# Fitting a minibinder to a tetratricopeptide repeat protein

How can a small protein cover a surface where oily side chains and aromatic rings lie next to charged groups? It has to shield the first kind from water without leaving the second short of partners. That is the problem at this largely helical site on a tetratricopeptide repeat protein from Gammaproteobacteria.

The target sequence is: NNLGAYYANGDGGVKNYQKAFEWFSKAAAQDNAEAKYYLGILYEEGYGVTQDYKKAFEWYSKAANQGNAEAQNNLGAMYALGQGVEQNYKKAFEWYSKAAEQGEVKAQNNLGAYYA

The starting binder, 65 residues long, is: SKSYEELSKDLQEVIDVATELYMKQRAKPVKALKETTSPEAKKAIENLIVSAFKTFVKLVELIRQ

A model of the two together, with the target as the first chain:
Amino acid sequence: NNLGAYYANGDGGVKNYQKAFEWFSKAAAQDNAEAKYYLGILYEEGYGVTQDYKKAFEWYSKAANQGNAEAQNNLGAMYALGQGVEQNYKKAFEWYSKAAEQGEVKAQNNLGAYYA
Amino acid sequence: SKSYEELSKDLQEVIDVATELYMKQRAKPVKALKETTSPEAKKAIENLIVSAFKTFVKLVELIRQ
């Protein structure tokens, strides 16, 4: 079957998530907030690592505390849904509010839905 | 900073993953923008899209050092 040979013979869409994980980890160790946010994505989705919402929460928290708006928005969602952390609408509201100060529309919409 | 072709294969692979993750994360606010009618909400969604691009560019620039 030539489809198996296609993947074996090329770079046709195969991504090396483990190399990315290693690079993002090195950059995060040097306090890079963007890399911490991307590590959160890898753990949330299980790309190159076993999916782990608690680790995603931890990495998003580090990036969010450094002001990364995407991480702040995602952290709010994790508190609202109880993913990797005990559900907590007050904390979700706080993190959505911080993201909204940076113009994050998703956080603003969630705040509206929460109080409506 | 180096062009993509000047980078090692390992660093090219890191950029390829970062690009994929950025595009996947971008799809959500882009979809929301199409479904939103409020001018204020549209502007805020546009700000999120710009912020996400800036985050991606900062990461790529670090890789390219």

The binder meets the target with two helices. Every structure and every change in binding described here is a computer prediction, with nothing measured. The variants form a ranked series in which each trial mutates the best binder so far, called the template, and is compared with it.

## 1. Gln25 to Arg

Gln25, in the binder's first helix, rests against target Ile41. How does mutating it to Arg rate for binding?

Neutral, most likely, and the starting design remains the template. Arg25 keeps the Ile41 contact and adds salt bridges to target Glu44 and Glu45. These may earn little because charged groups give up favourable contacts with water in order to pair.

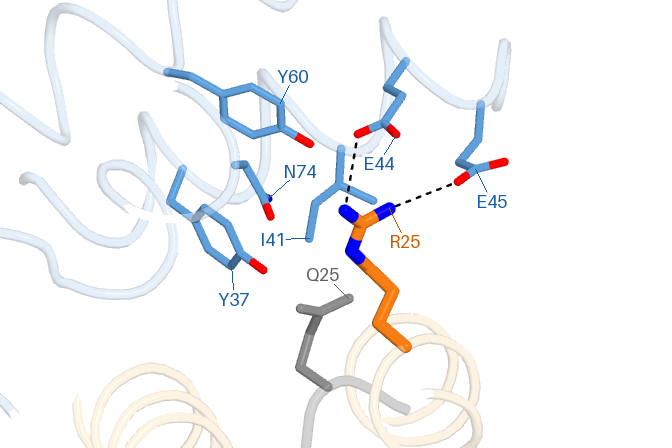
Gln25 to Arg, with the old side chain in gray, the new one in orange, and target residues including Ile41, Glu44 and Glu45 in blue. Only one of the repeated predictions is pictured each time, with dashes for its possible hydrogen bonds; only those that persist from model to model count as bonds in the text.

## 2. Gln25 to Leu

Should mutating the same Gln25, beside target Ile41, to Leu be avoided?

Yes, predicted binding drops steeply, so Gln stays. Leu25 touches target Tyr37 and Ile41, but the binder shifts and its Glu20 no longer lies against target Tyr17. Since Gln and Arg both serve here, the position probably needs a polar tip.

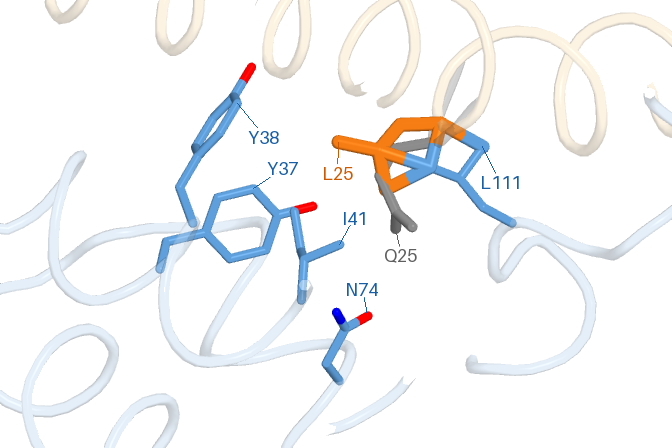
Gln25 to Leu, near target Tyr37, Ile41 and Asn74.

## 3. Val14 to Met and Asp16 to Gly

In the first helix, Val14 sits against target Ala20 and Trp23, while Asp16 has no lasting partner on the target. Would you expect Val14 to Met with Asp16 to Gly to destabilise the complex?

Yes, the complex is likely much less stable, and neither mutation is kept. The variant cannot be placed reliably on the target. Met may be too long for the space Val fills, and Gly may loosen the helix, but the trial cannot separate the two.

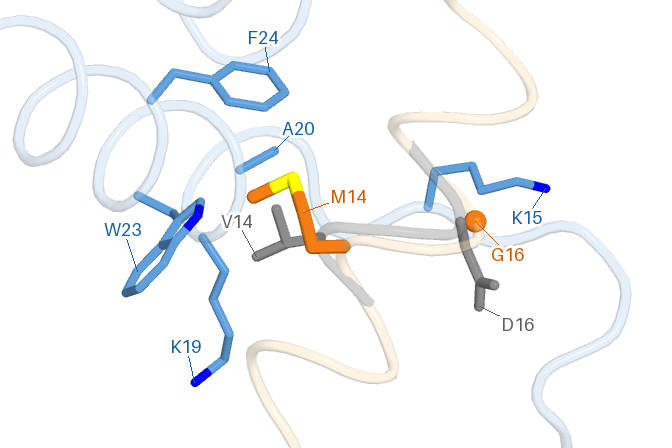
Val14 to Met and Asp16 to Gly, laid onto the template's pose near target Lys19, Ala20 and Trp23.

## 4. Glu13 to Gln and Lys34 to Glu

Also in the first helix, Glu13 touches target Asn16, and Lys34 makes no regular contact with the target. Does Glu13 to Gln with Lys34 to Glu leave binding intact?

Yes, and it is predicted to improve it, so this variant becomes the template. Gln13 adds a hydrogen bond to Asn16, the binder repositions, and its Asn47 meets target Gly103. Either the new bond or the altered surface charge could be responsible.

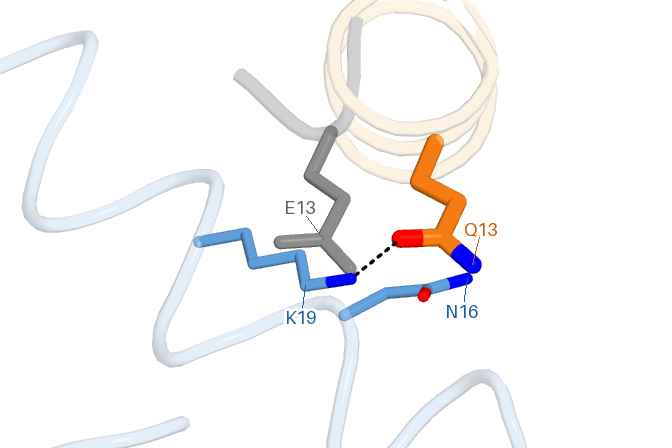
Glu13 to Gln, beside target Asn16 and Lys19.

## 5. Gln13 to Glu

Binder Gln13 now touches and hydrogen-bonds to target Asn16. How would you characterise the effect of returning it to Glu?

Neutral: computed binding is about the same, and the template keeps Gln. Glu13 makes the same contacts, so either side chain seems adequate. This variant differs from the start only by binder Glu34, which suggests that Lys34 to Glu supplied the previous gain, though no direct contact explains how.

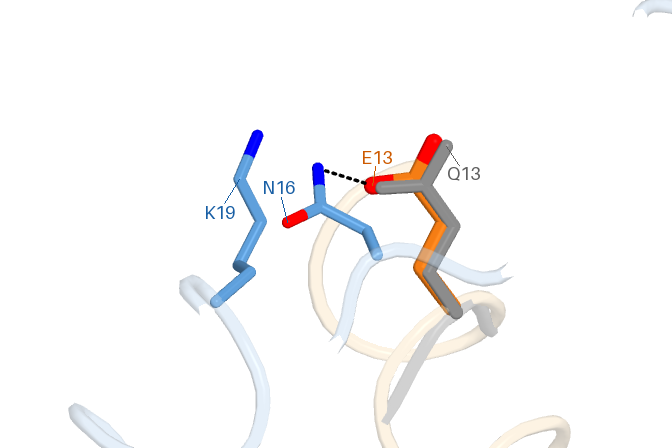
Gln13 to Glu near target Asn16 and Lys19, with the old binder laid onto the new pose.

## 6. Ala18 to Met

Ala18, in the first helix, only grazes target Phe24 and Tyr38. How does Ala18 to Met rate as a change to binding?

Very harmful, most likely, so Ala is retained. Met18 does press against both rings, but binder Thr55 loses its hydrogen bond to target Asn68. The longer side chain may act as a wedge, gaining local contact at the expense of the fit elsewhere.

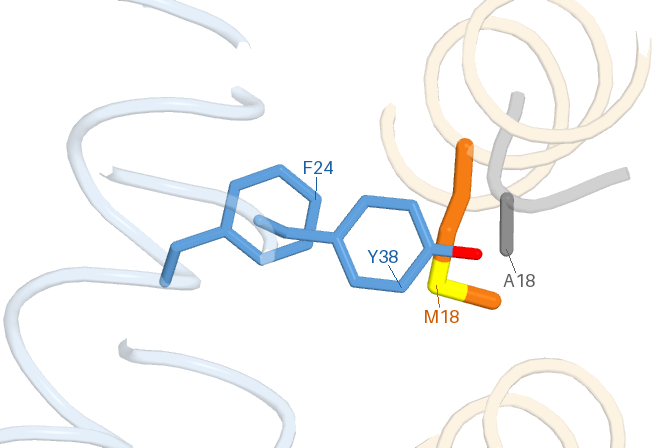
Ala18 to Met, beside target Phe24 and Tyr38.

## 7. Ala18 to Trp

With Ala18 still just brushing target Phe24 and Tyr38, should a mutation to Trp be avoided?

Yes, modelled binding falls sharply, and the template is unchanged. No dependable bound arrangement emerges. Aromatic rings often pair well, but the results for Met and Trp together suggest that this gap has room only for something small.

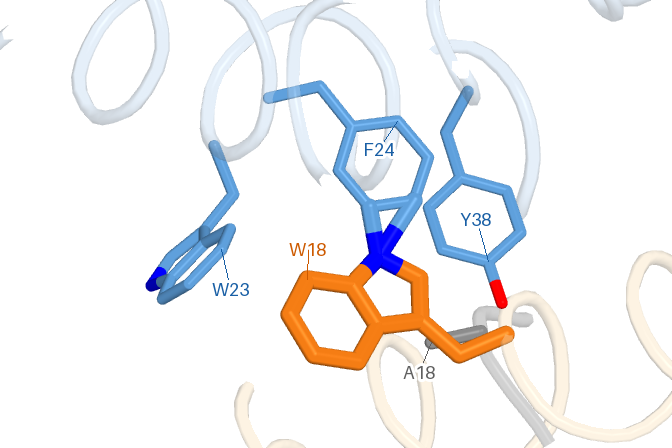
Ala18 to Trp, near target Trp23, Phe24 and Tyr38.

## 8. Ile63 to Leu

Ile63, near the end of the binder's second helix, leans on target Trp23. Would you expect Ile63 to Leu to destabilise the complex?

Yes, a large loss of stability is expected, so Ile stays. Leu63 has no persistent hold on the target, and the binder moves. The two residues are isomers, so shape is the likely cause: Ile branches nearer the backbone, which may put its carbons where the ring can reach them.

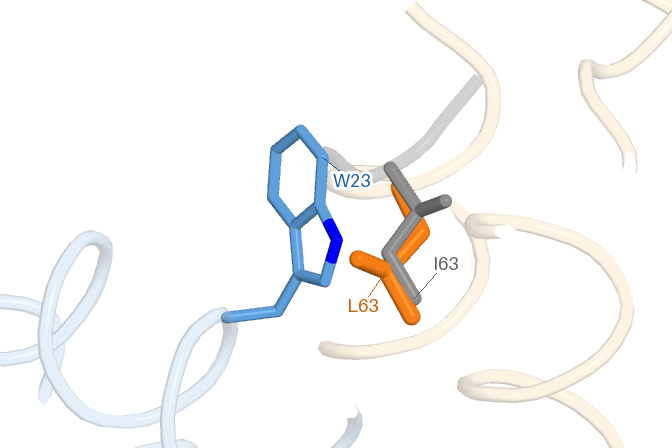
Ile63 to Leu, beside target Trp23.

## 9. Val14 to Gln and Glu46 to Leu

Val14 nestles against target Ala20 and Trp23, whereas Glu46, in the second helix, has no consistent target partner. Does Val14 to Gln with Glu46 to Leu leave binding intact?

No, it severely impairs predicted binding, and both are set aside. The binder's placement becomes uncertain. A polar amide in a nonpolar niche is a plausible cause, although Leu46 may contribute.

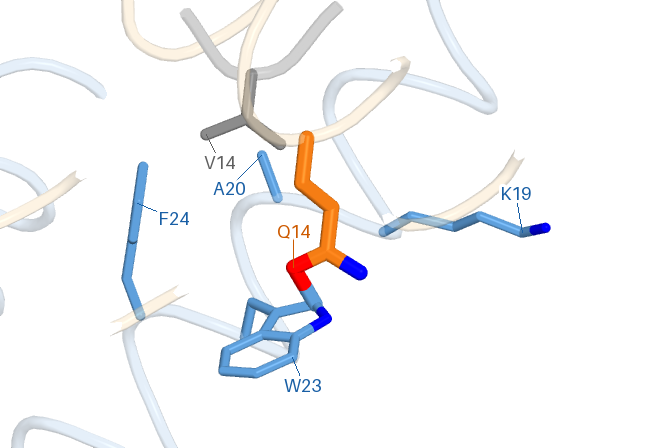
Val14 to Gln, near target Ala20, Trp23 and Phe24.

## 10. Leu11 to Phe and Val14 to Met

Leu11 skims target Trp23, one helical turn from where Val14 meets that ring and target Ala20. What is the effect on binding of Leu11 to Phe with Val14 to Met?

Strongly unfavourable: computed binding suffers, and the template stands. The variant finds no convincing position on the target. Two larger side chains may crowd Trp23, but neither is tested alone.

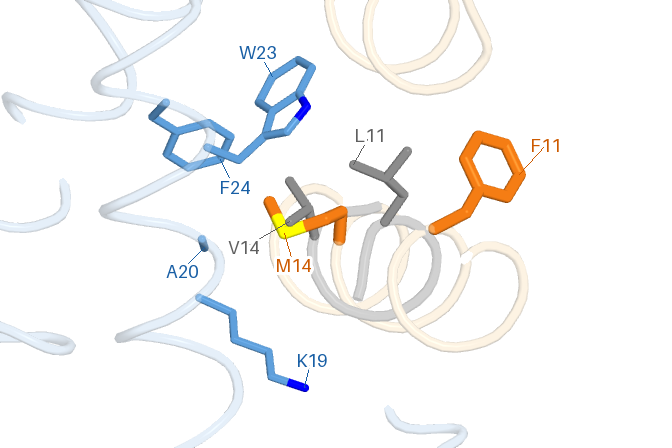
Leu11 to Phe and Val14 to Met, near target Lys19, Ala20 and Trp23.

## 11. Ser3 to Thr

Ser3 lies in a loop at the beginning of the binder, without a stable target contact. How would you rate Ser3 to Thr for binding?

Beneficial, most likely, and Thr3 joins the template. It does not engage the target either, although the binder settles into a different position. The contacts leave this gain unexplained.

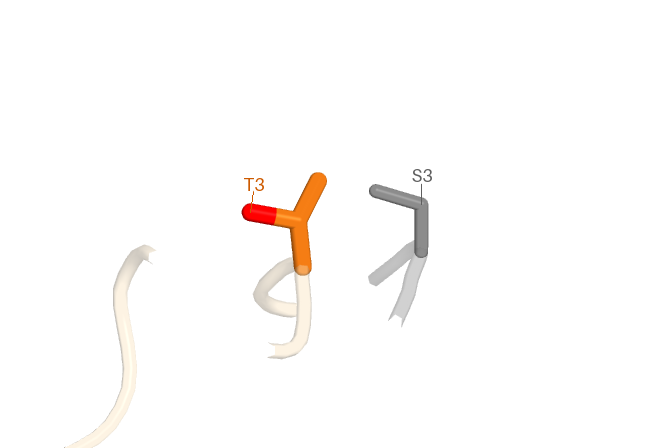
Ser3 to Thr, with no target residue close enough to be drawn.

## 12. Leu11 to Phe and Lys43 to Ser

Leu11 lightly touches target Trp23, and Lys43, in the second helix, has no firm target contact. Should Leu11 to Phe with Lys43 to Ser be avoided?

Yes, binding is predicted to drop a long way, and neither is carried forward. Phe11 finds no lasting partner, and Ser43 just reaches target Val105. As the binder shifts, its Gln25 loses a hydrogen bond to target Asn74, and its Asn47 and Leu48 leave target Gly103 and Asn73, respectively. Both variants containing Phe11 fare badly, which casts suspicion on its bulk without isolating it.

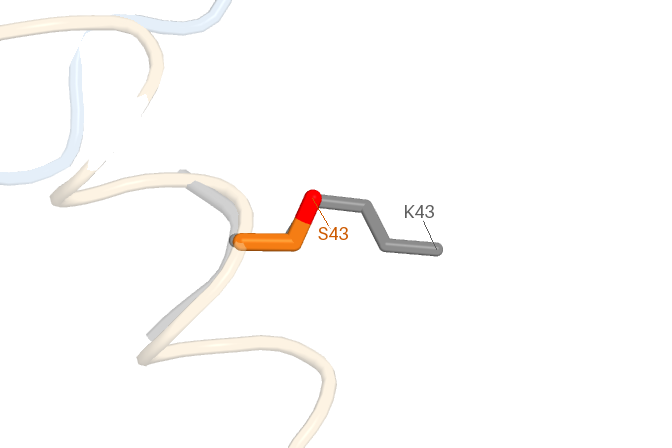
Lys43 to Ser, with the old binder laid onto the new pose and no target residue near enough to draw.

## 13. Leu59 to Ile

Leu59, in the second helix, sits among target Trp23, Phe24, Glu34, Ala35 and Tyr38. Would you expect Leu59 to Ile to destabilise the complex?

Yes, the complex is likely destabilised, so Leu remains. Ile59 loses Phe24 while keeping the other neighbours, and binder Thr55 gains contact with target Tyr37. Leu branches farther from the backbone and probably fills the depth of this pocket better.

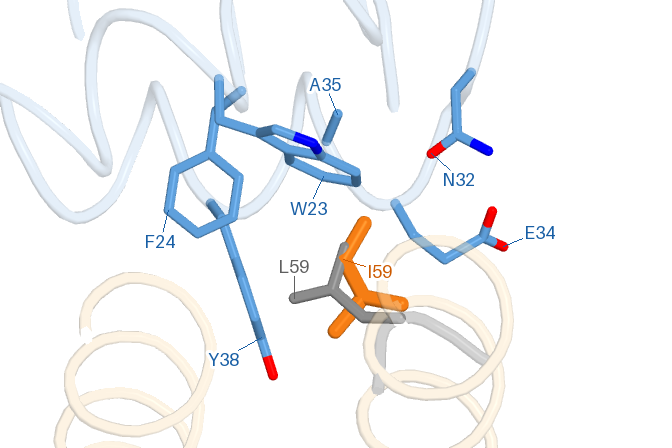
Leu59 to Ile, among target Trp23, Phe24, Glu34, Ala35 and Tyr38.

## 14. Thr55 to Ser

Thr55, in the second helix, touches target Glu34 and hydrogen-bonds to target Asn68 and Glu70. Does Thr55 to Ser leave binding intact?

Yes, predicted binding is essentially untouched, and the template keeps Thr. Ser55 retains only the Glu70 bond. Binder Leu48 and Lys58 part from target Asn73 and Glu34, respectively, while binder Lys24 meets target Glu45. The hydroxyl common to Thr and Ser may be what counts here.

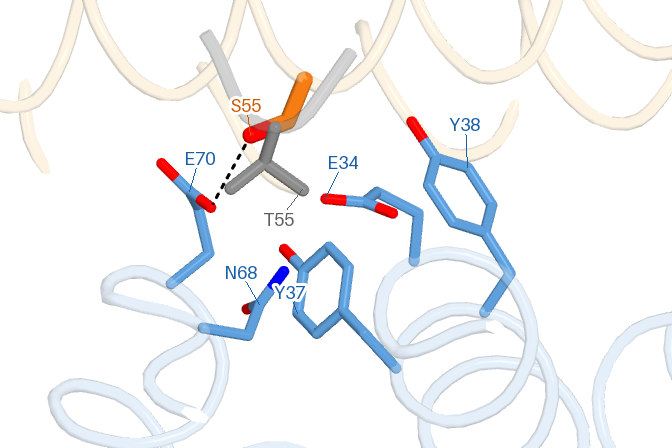
Thr55 to Ser, near target Glu34, Asn68 and Glu70.

## 15. Pro29 to Leu

Pro29 lies within the first helix and has no sustained contact with the target. How would you characterise the effect of Pro29 to Leu?

Favourable: modelled binding improves, and Leu29 enters the template. It only brushes target Asn73, but binder Lys28 gains a salt bridge to target Glu45. Binder Thr55 also meets target Tyr37 while losing its hydrogen bond to target Asn68. Proline lacks the backbone NH that helices use for hydrogen bonding, so replacing it may let this stretch present its side chains better.

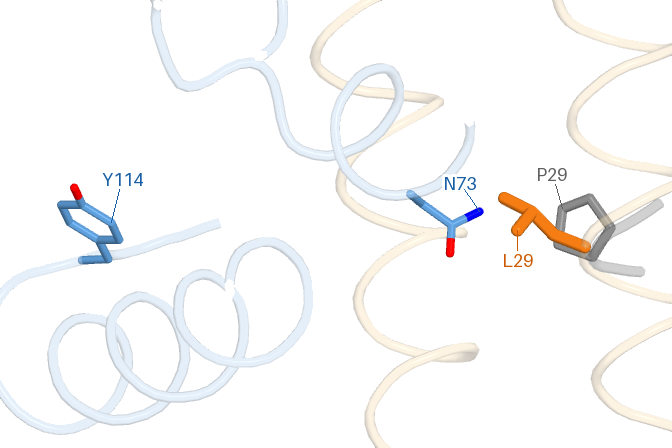
Pro29 to Leu, near target Asn73 and Tyr114.

## 16. Leu48 to Tyr

Leu48, in the second helix, lies against target Ala69 and Asn73. How does Leu48 to Tyr rate for binding?

Very harmful, most likely, so Leu is kept. Tyr48 instead reaches target Ala99 and hydrogen-bonds to the backbone of target Ala100, while binder Gln25 loses its bond to target Asn74. The ring seems too large for the space Leu occupies, and its new contacts apparently cannot repay the loss.

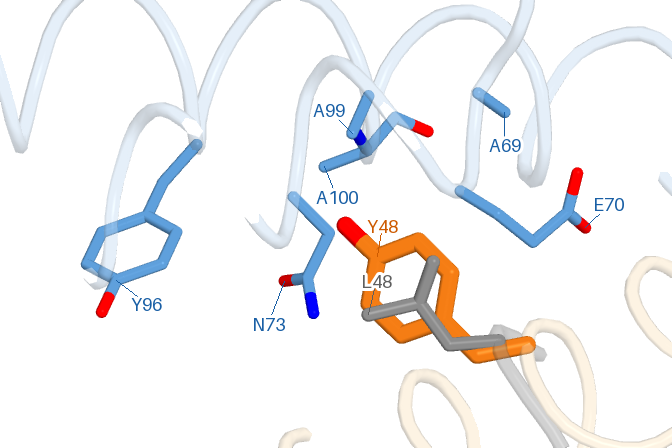
Leu48 to Tyr, near target Ala69, Asn73, Ala99 and Ala100.

## 17. Lys24 to Met

Lys24, in the first helix, runs alongside target Glu45 and Tyr47 and hydrogen-bonds to the latter. Would you expect Lys24 to Met to destabilise the complex?

No, stability likely stays about the same, and the template retains Lys. Met24 touches both residues without the hydrogen bond, and binder Lys28 loses a salt bridge to target Glu44. A long, flexible side chain may matter more here than a charged tip.

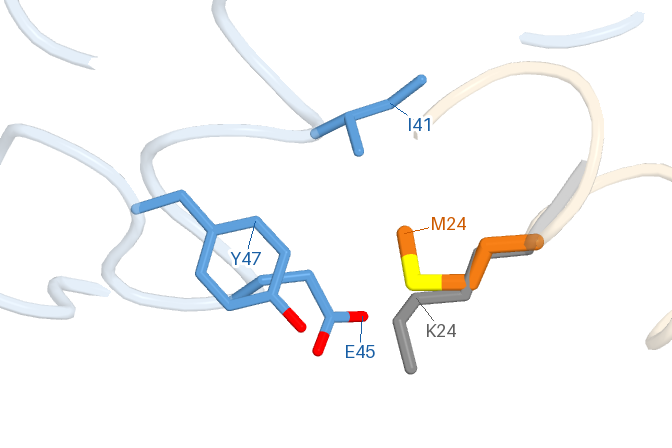
Lys24 to Met, beside target Ile41, Glu45 and Tyr47.

## 18. Asn47 to Arg

Asn47, in the second helix, rests on target Gly103. Does Asn47 to Arg leave binding intact?

Yes, computed binding hardly changes, and Asn stays. Arg47 keeps the contact and adds a hydrogen bond to the Gly103 backbone. The cost of holding such a mobile side chain still may cancel the benefit.

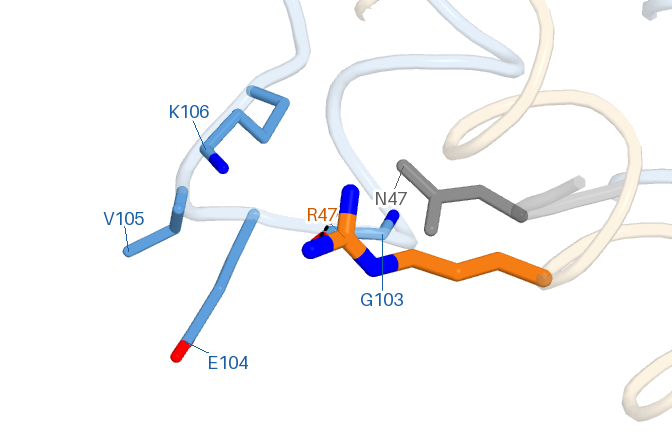
Asn47 to Arg, near target Gly103, Glu104 and Val105.

## Which design ranks highest?

The best of the series carries Ser3 to Thr, Glu13 to Gln, Pro29 to Leu and Lys34 to Glu. Its predicted binding is far better than that of the start, and its interface is modelled with confidence.

Its sequence is: SKTYEELSKDLQQVIDVATELYMKQRAKLVKALEETTSPEAKKAIENLIVSAFKTFVKLVELIRQ

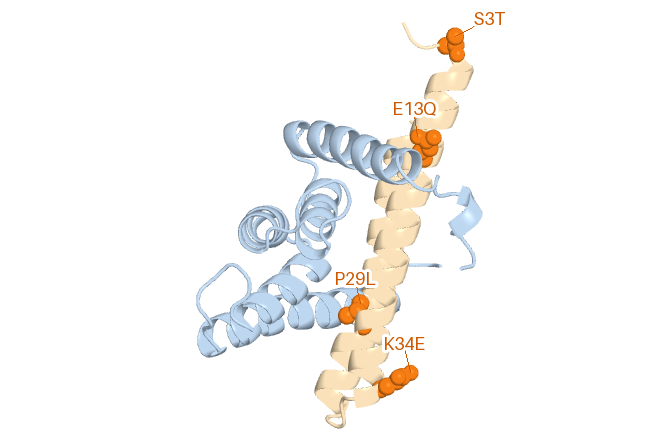
The whole final complex, with the target pale blue, the binder pale orange and the side chains that differ from the start as orange spheres.

## What does this target want from a binder?

The predictions favour a closely fitted nonpolar core. Binder Val14, Leu59, Leu62 and Ile63 gather around target Trp23, binder Val17 covers target Tyr17 and Ala20, and binder Leu21 meets target Tyr38, Ile41, Leu42 and Tyr47. Size and branching appear decisive, with Ala preferred at binder position 18, Leu at 48 and 59, and Ile at 63.

Around that core, the favoured design supplies polar partners. Binder Asp10 pairs with target Lys19, binder Glu20 with target Tyr17, and binder Lys28 with target Glu44 and Glu45. Binder Gln25 hydrogen-bonds to target Tyr37 and Asn74, while binder Ser51, Thr55 and the Ala52 backbone bond to target Glu70. This rim seems more forgiving, accepting Glu at binder position 13, Met at 24, Arg at 25 or 47, and Ser at 55. The predicted gains come with changes at or beyond the edge of the interface, including Thr3, Leu29 in place of a helical proline, and probably Glu34 on the binder.

The predictions argue against bulky residues at binder positions 18 and 48, Leu at 25, and exchanging Leu and Ile at 59 or 63. They also counsel keeping binder Leu11 and Val14, although that evidence comes only from paired mutations. An added contact is unlikely to help if it disturbs the fit around it.